A tryptophan on a strand of the target offered a broad aromatic surface for a binder to lean on. The site around it took in loops bearing proline, leucine and phenylalanine, and a helix rich in charged side chains. The target was a guanylate kinase-like domain-containing protein from Candidatus Pacearchaeota, possibly a single domain of it.

Target sequence: MKSLVICGPSGVGKTTVLNLFQERNPSYVEPVSYYTRPTRKDDKSKYVHLSPLEFRQKEVRGEFICVSQFLGWKYGLPLSEIQTIKKGGSKLLMDYSLENLHLLVNLKEQLNALFVYLLPKNNEILLGRLRTRSDSSFAEVRYEKALREIRTRSDSLNWAHIDRELINEDLDLTIRCLEKMVSI

Starting minibinder, 93 residues: MKYFITDVYYAEEEGSLVVDVEIEDEKTGKIYKFRLFLTKKGKLKVIPEESEEAKKIKKIFLKIGKEAKPSDDEKEMLKEVKKIVKKVVKELN

Folding the sequences together gives this model.
């Protein structure tokens, strides 16, 4: 059984897929992760906000297995969460960005992790999901970013680390496909 | 030069609309990245990527951003940010 890391654009359904996969496969555990960006109302409970000072203190202490940064905001995956998963015989379940996937390469070997990139069935479904999460014109901005990420995904140096692509059309079928992929 | 807005949301704790912007030099294909914070009072803060070119562009953002108008409406705040970005791009051309 392989650990599972899901990549894909905003609006593709990553959170829904992670939640249902974990519900059906309770030996999979999503780690806590830390960030310094301002909180959003749709943040998952596993995403824990730290002040920049709190984050730096943990970083100096070596508490993160990987740290990413973008335009002044930091994101960290705690080493202790990974160690607990390994010791407990559980499997890792998480999402991660394509842009930073190189930071997880060592984890791929340590946990025998499968990296899967999710695609939407079509652009209309993608836009519809983004509009459900936004109450303003901001959904259009996120949609254009998602389309650009999809269109250019193979240009990323990290694309070589992606093991499989999967179209997320039918949620139940998506979970069954992921279950088969992690069993190989 | 052209631009692409890559993210937008309102940060309640900072009282600011946060807008991520890419500015592309069409002649070279080089892209410069910025995070813009616009308060309801019309104050603009700019975090550029780490490059000398982006730091120069930040100065232009700050100059033009002094003209930003206050607004309590997130939609109008986004319009104001877009005006600033368009003026910055025009000055770079």
């Amino acid at each position: 059984m392989k650990s599972l890391v899901i990549c894909g654009p905003s609006g593709v359904g990553k959170t829904t897929v992670l939640n249902l996969f974990q519900e059906r496969n309770p030996s999979y555990v999503e780690p806590v992760s830390y960030y310094t960006r301002p909180t959003r109302k749709d943040d998952k409970s596993k995403y824990v906000h730290l002040s920049p000072l709190e984050f730096r203190q943990k970083e100096v202490r070596g508490e993160f297995i990987c740290v990413s940064q973008f335009l002044g905001w930091k994101y960290g995956l705690p080493l202790s969460e990974i160690q607990t998963i390994k010791k407990g015989g559980s499997k890792l379940l998480m999402d991660y960005s394509l842009e930073n996937l190189h930071l997880l390469v060592n984890l791929k070997e340590q946990l025998n992790a499968l990296f899967v990139y999710l695609l939407p069935k079509n652009n209309e479904i993608l836009l519809g999901r983004l509009r459900t999460r936004s109450d303003s014109s901001f959904a259009e901005v996120r949609y254009e970013k998602a389309l650009r990420e999809i269109r250019t995904r193979s240009d990323s140096l990290n694309w070589a680390h992606i093991d499989r692509e999967l179209i997320n059309e039918d949620l139940d079928l998506t979970i069954r496909c992921l279950e088969k992929m992690v069993s190989i | 030069m052209k631009y692409f807005i890559t993210d937008v949301y309102y940060a309640e704790e900072e009282g600011s609309l946060v807008v991520d912007v890419e500015i592309e030099d069409e002649k070279t294909g080089k892209i410069y990245k910025f995070r813009l914070f616009l308060t309801k009072k019309g104050k603009l803060k700019v975090i550029p990527e780490e490059s000398e070119e982006a730091k120069k562009i930040k100065k232009i953002f700050l100059k033009i951003g002094k003209e930003a108008k206050p607004s309590d409406d997130e939609k109008e705040m986004l319009k104001e940010v877009k005006k600033i970005v368009k003026k910055v791009v025009k000055e770079l051309n």

All structures and verdicts on binding came from computed models of the interface, and none was checked by experiment.

In the starting model, the binder's first strand ran from target helix residues V141 to R148, past F138, to R40, P38 and the tryptophan, W73. Its third strand met target F70, L71 and W73, and its second helix reached F138. Each design made one replacement in the parent sequence, the best binder up to that point, and only improvements were carried forward.

## Design 1: V8S

Replacing V8 with serine in the binder's first strand was predicted to be harmful. Valine had rested against target F138 and V141 and made a backbone hydrogen bond to R142, whereas serine kept only the F138 contact. Nearby binder residues found new partners, with F4 leaving target E144, K145 and R148 for V141. A small polar side chain probably held the strand less well on this nonpolar patch.

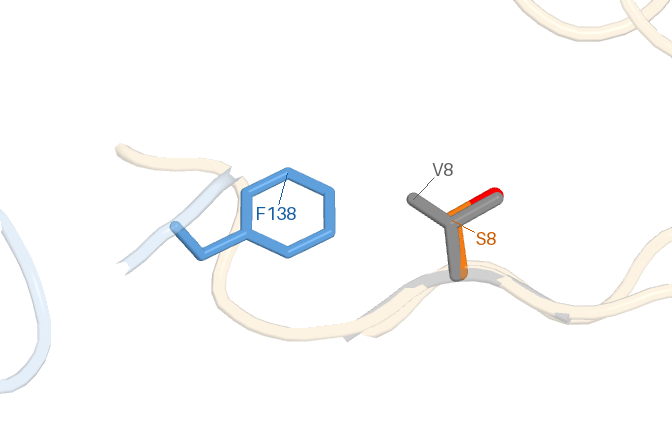
V8S beside target F138, with the old binder laid onto the new pose, the old side chain gray, the new one orange and the target residue blue. Each close-up shows one of several predicted models, with close polar atoms joined by dashes; the description keeps to bonds found in a majority of the models.

## Design 2: Y9K

Y9K, one position along, was expected to hurt. The tyrosine ring had lain against target R40 and W73. Lysine still touched W73 but brought its positive charge close to that of R40, so repulsion and the loss of the flat ring were both plausible causes.

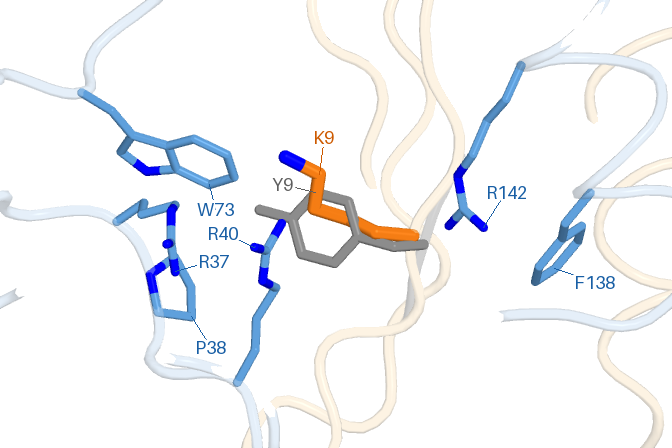
Y9K among target residues including P38, R40 and W73.

## Design 3: E49D

In a binder loop, E49D was predicted to be harmless. Glutamate only grazed target L71, and so did the shorter aspartate. With the charge preserved at the rim of the interface, there was apparently little to gain or lose.

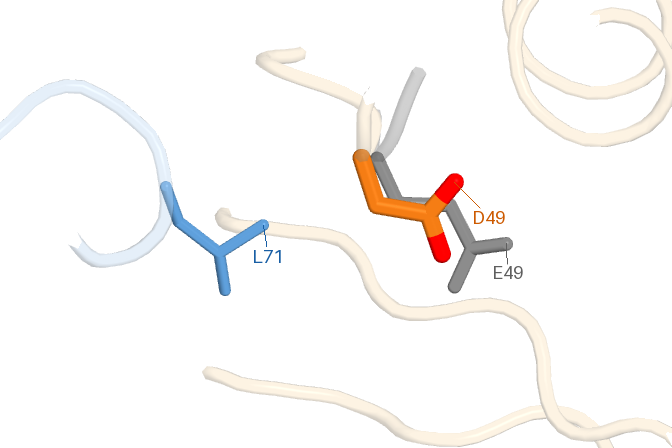
E49D near target L71.

## Design 4: L78V

The prediction for L78V, in the binder's second helix, was that it would hurt. Both side chains met target F138, so the contacts alone did not explain the result. Valine is shorter and less suited to helices than leucine, and it may have covered the ring less well.

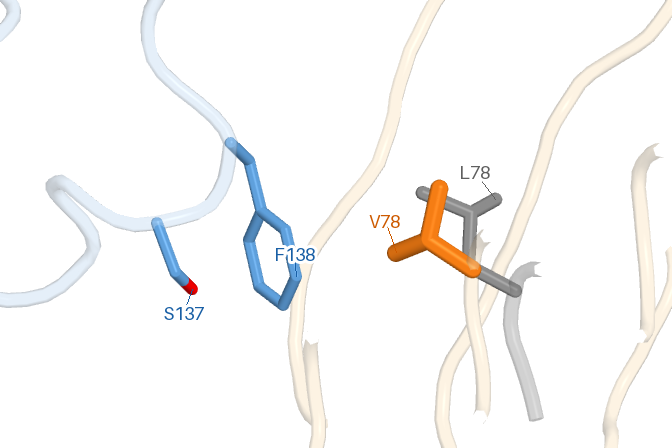
L78V with target S137 and F138.

## Design 5: I31V

Trimming the binder's third strand with I31V was expected neither to help nor to hurt. Isoleucine had just brushed target R148, and valine made no lasting contact with the target. That marginal touch seemed to contribute little.

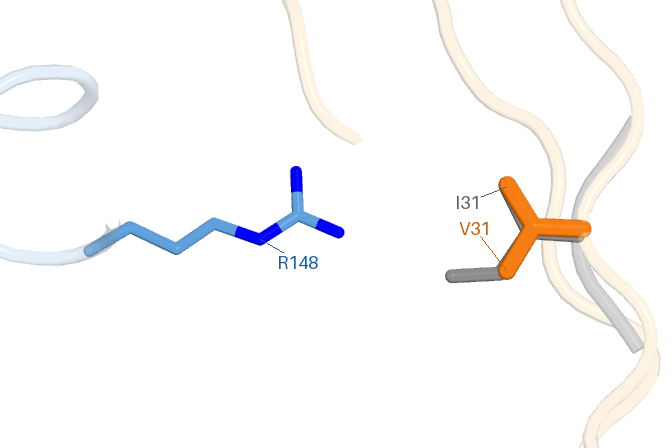
I31V and target R148.

## Design 6: L17W

L17W put a much larger side chain on the binder's second strand and was predicted to be harmless. Tryptophan sat against target F138, as leucine had. Binder E13 and E74 gained contact with target P38 and F138, respectively, while binder V8 lost target V141. The position evidently had room for a large ring, without net benefit.

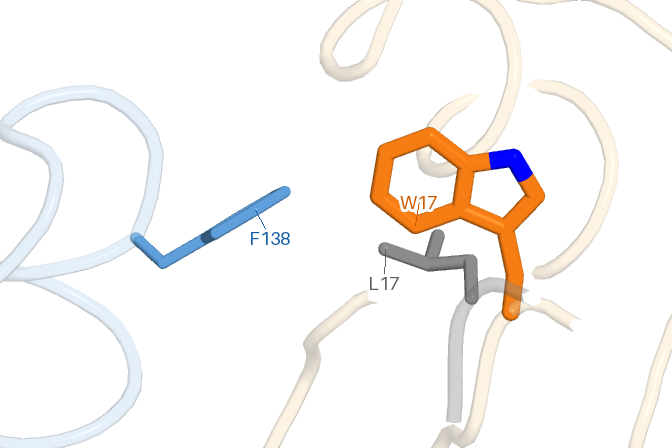
L17W beside target F138.

## Design 7: F37H

No real change was expected from F37H in the binder's third strand. Phenylalanine had pressed against target W73, which the smaller, more polar histidine scarcely reached. Binder Y9, V18 and R35 still met that tryptophan, perhaps making the contribution of F37 dispensable.

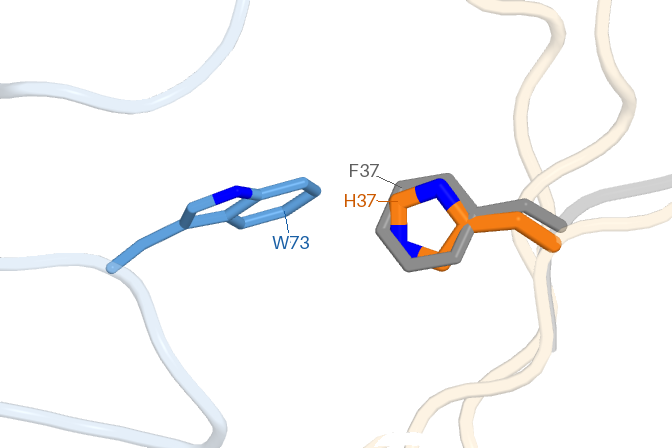
F37H next to target W73.

## Design 8: R35V

On the same strand, R35V was predicted to be harmless. Arginine had hydrogen-bonded to the backbone of target F70 and L71 while lying against L71 and W73. Valine gave up the bonds but made nonpolar contact with F70, L71 and W73. Amid several gains and losses nearby, that packing may have offset the missing polar interactions.

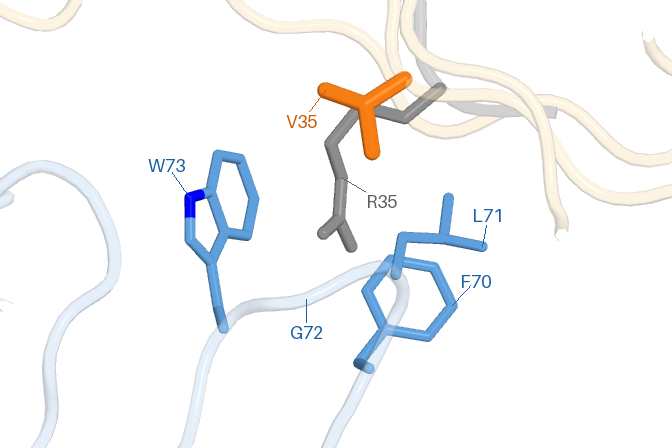
R35V with target F70, L71, G72 and W73.

## Design 9: E74L

E74L, in the binder's second helix, was expected to make little difference. Neither glutamate nor leucine did more than skim target F138. A hydrophobic side chain generally pays off when it becomes buried, and this one probably stayed too far from the ring.

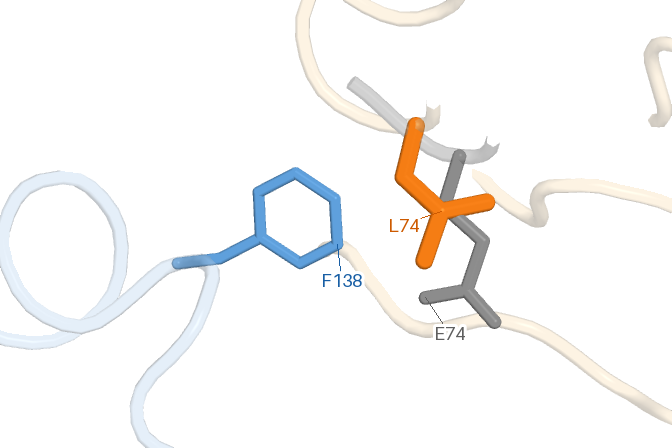
E74L near target F138.

## Design 10: Y9F

Y9F removed a hydroxyl group from the binder's first strand and was predicted to be helpful. Phenylalanine kept the contacts with target R40 and W73, and binder I47 lost its contact with target L71, so the contacts offered no clear reason for the gain. Together with Y9K, the result suggested a preference for an uncharged ring, perhaps because a hydroxyl was costly to withdraw from water here. The Y9F design became the parent sequence.

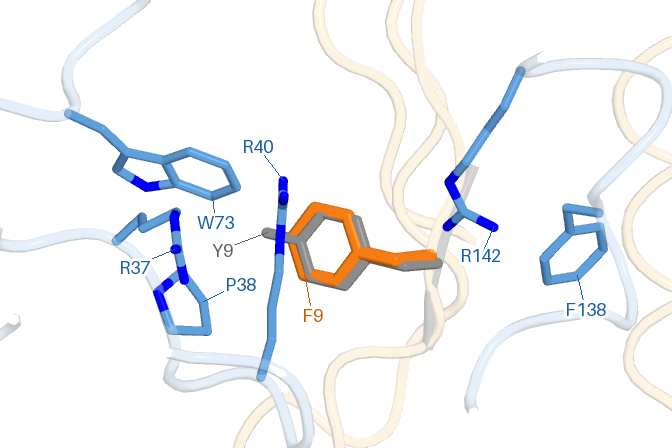
Y9F among target residues including P38, R40 and W73.

## Design 11: R35D

Reversing a third-strand charge with R35D was predicted to be harmless to the new parent sequence. Aspartate lost arginine's hydrogen bonds to the backbone of target F70 and L71, but it still touched L71 and formed a hydrogen bond to W73. Binder F9 and V18 drew away from W73, while binder D20 gained target F70. As with valine, one set of interactions seemed able to stand in for another.

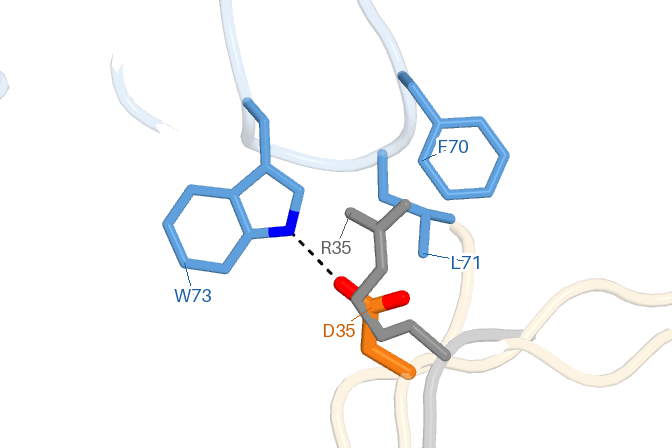
R35D with target F70, L71 and W73.

## Design 12: A11I

Enlarging a first-strand side chain with A11I was expected to hurt. Both alanine and isoleucine met target P38, but binder D7 lost its salt bridge to target R40, and binder V18 lost contact with target W73. The branched side chain may have propped the sheet away from the target where a methyl group had let it settle.

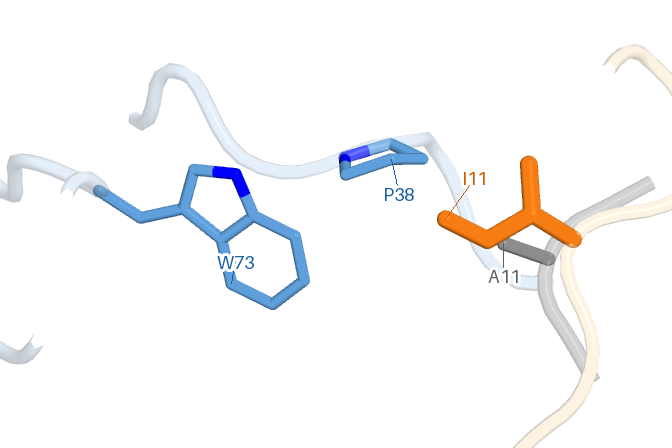
A11I with target P38 and W73.

## Design 13: F4D

F4D, early in the binder's first strand, was predicted to be very harmful. Phenylalanine had spread across E144, K145 and R148 of the target helix, whose charged tips sit on nonpolar stems. Aspartate exchanged this packing for a salt bridge to R148, and binder E22 lost its own bridge to that arginine. The new charge pair thus appeared merely to displace an old one while leaving the stems uncovered.

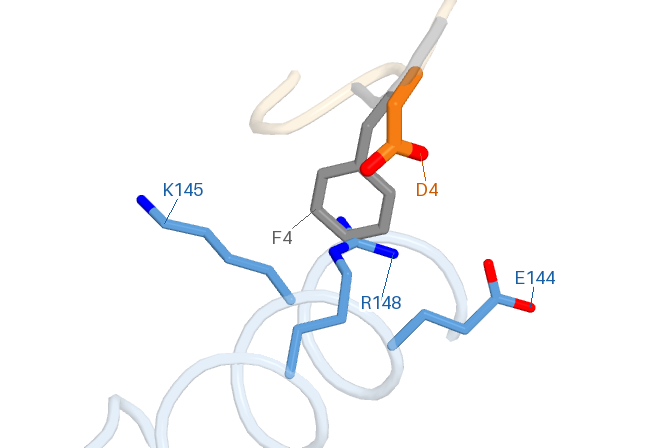
F4D facing target E144, K145 and R148.

## Design 14: F4M

At the same position, F4M was predicted to be harmless. Methionine preserved the contacts with target E144, K145 and R148. An aromatic ring therefore seemed unnecessary, provided that a nonpolar side chain could lie across the same stretch of helix.

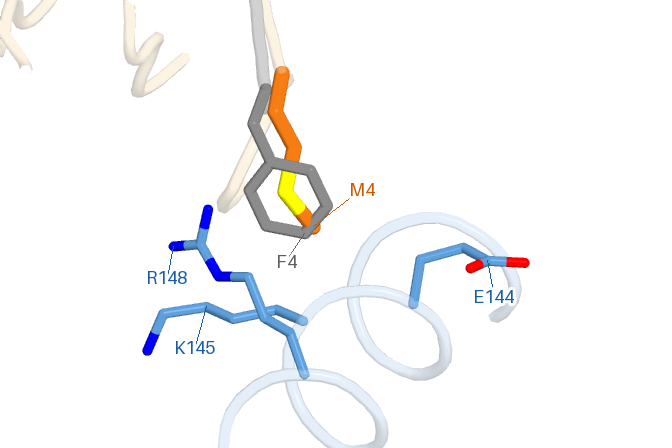
F4M facing target E144, K145 and R148.

## Design 15: L78R

Placing a charge in the binder's second helix with L78R was expected to hurt. Arginine retained leucine's contact with target F138 and added a salt bridge to target D135. The first strand shifted, however: despite some new contacts, binder V8 lost target V141 and its backbone hydrogen bond to R142, and binder F4 lost target R148. Since valine had also fared worse, leucine's particular fit probably mattered more than simply reaching F138.

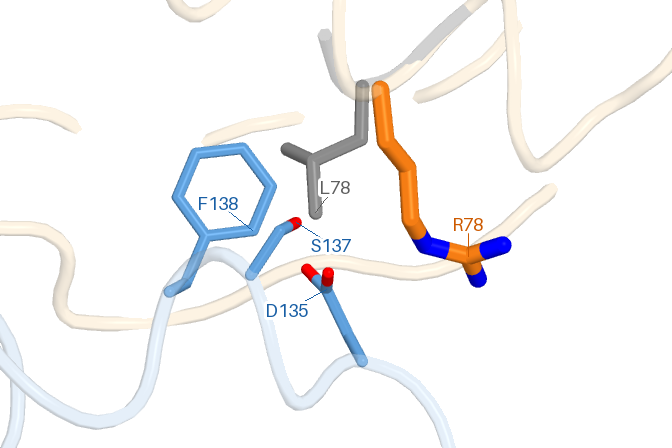
L78R with target D135, S137 and F138, the old binder laid onto the new pose.

## Design 16: F4Q

The first-strand replacement F4Q was predicted to be harmful. Glutamine touched target R148 and hydrogen-bonded to it, but lost phenylalanine's contacts with E144 and K145. Because glutamine and methionine are similar in length, their different outcomes pointed to polarity as the likely problem.

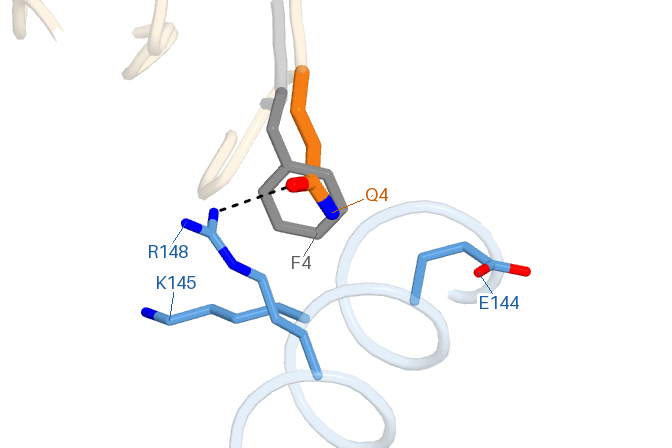
F4Q facing target E144, K145 and R148.

## Design 17: F4W

F4W gave this position a larger ring and was expected to hurt. Tryptophan rested on target R148 alone, leaving E144 and K145. Hydrophobicity was apparently insufficient without a suitable shape. Every replacement at binder position 4 that gave up E144 and K145 had fared worse.

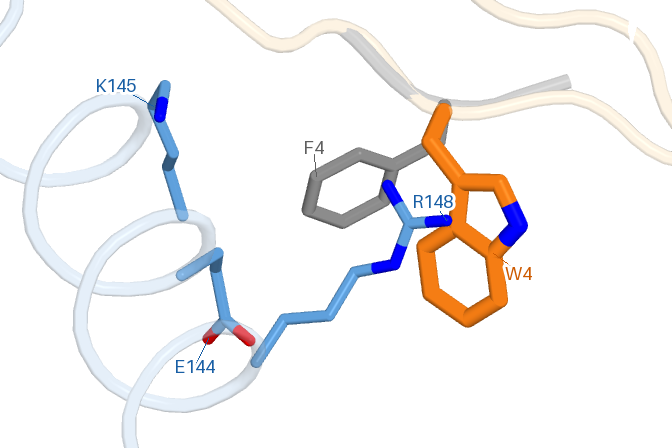
F4W facing target E144, K145 and R148.

## Design 18: K33E

A charge reversal in the binder's third strand, K33E, was predicted to be helpful. In the parent sequence, lysine had touched target F70 and formed a salt bridge with target E99. Glutamate lost the bridge but lay against both F70 and L71. A closer fit there may have outweighed the lost charge pair, although the contacts did not settle the cause. The replacement was kept.

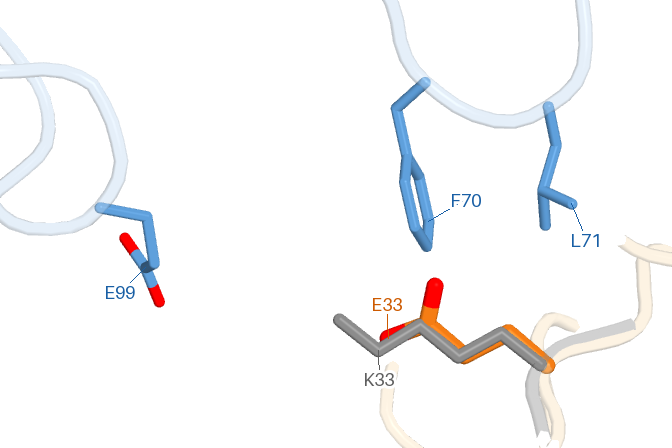
K33E with target F70, L71 and E99.

## The resulting binder

The best design combined Y9F and K33E, and its predicted interface was far better than that of the starting design.

Final sequence: MKYFITDVFYAEEEGSLVVDVEIEDEKTGKIYEFRLFLTKKGKLKVIPEESEEAKKIKKIFLKIGKEAKPSDDEKEMLKEVKKIVKKVVKELN

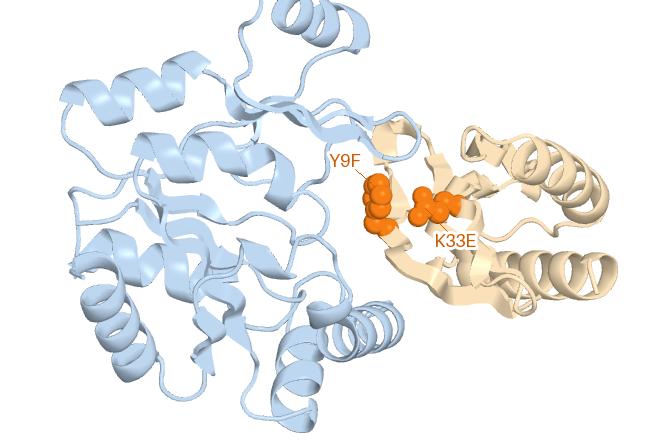
The whole final complex, with the target pale blue, the binder pale orange and the side chains changed by Y9F and K33E as orange spheres.

The predictions favored an interface carried by the binder's first strand, with well-fitted nonpolar side chains. Position 4 called for phenylalanine or methionine across target E144, K145 and R148, and position 8 did better with valine than serine against target F138 and V141. Phenylalanine was the best residue tried at position 9, against target R40 and W73, while the small alanine suited position 11 beside target P38. Beyond that strand, the models preferred leucine at binder position 78 on target F138, and glutamate at position 33 on target F70 and L71. Binder positions 17, 35 and 37, and the peripheral 31, 49 and 74, tolerated the replacements tried.

The predictions argued against polar or oversized side chains at binder position 4, serine at 8, a positive charge at 9, added bulk at 11, and valine or arginine at 78. At positions 4 and 78, they favored keeping the nonpolar fit over gaining a salt bridge or hydrogen bond.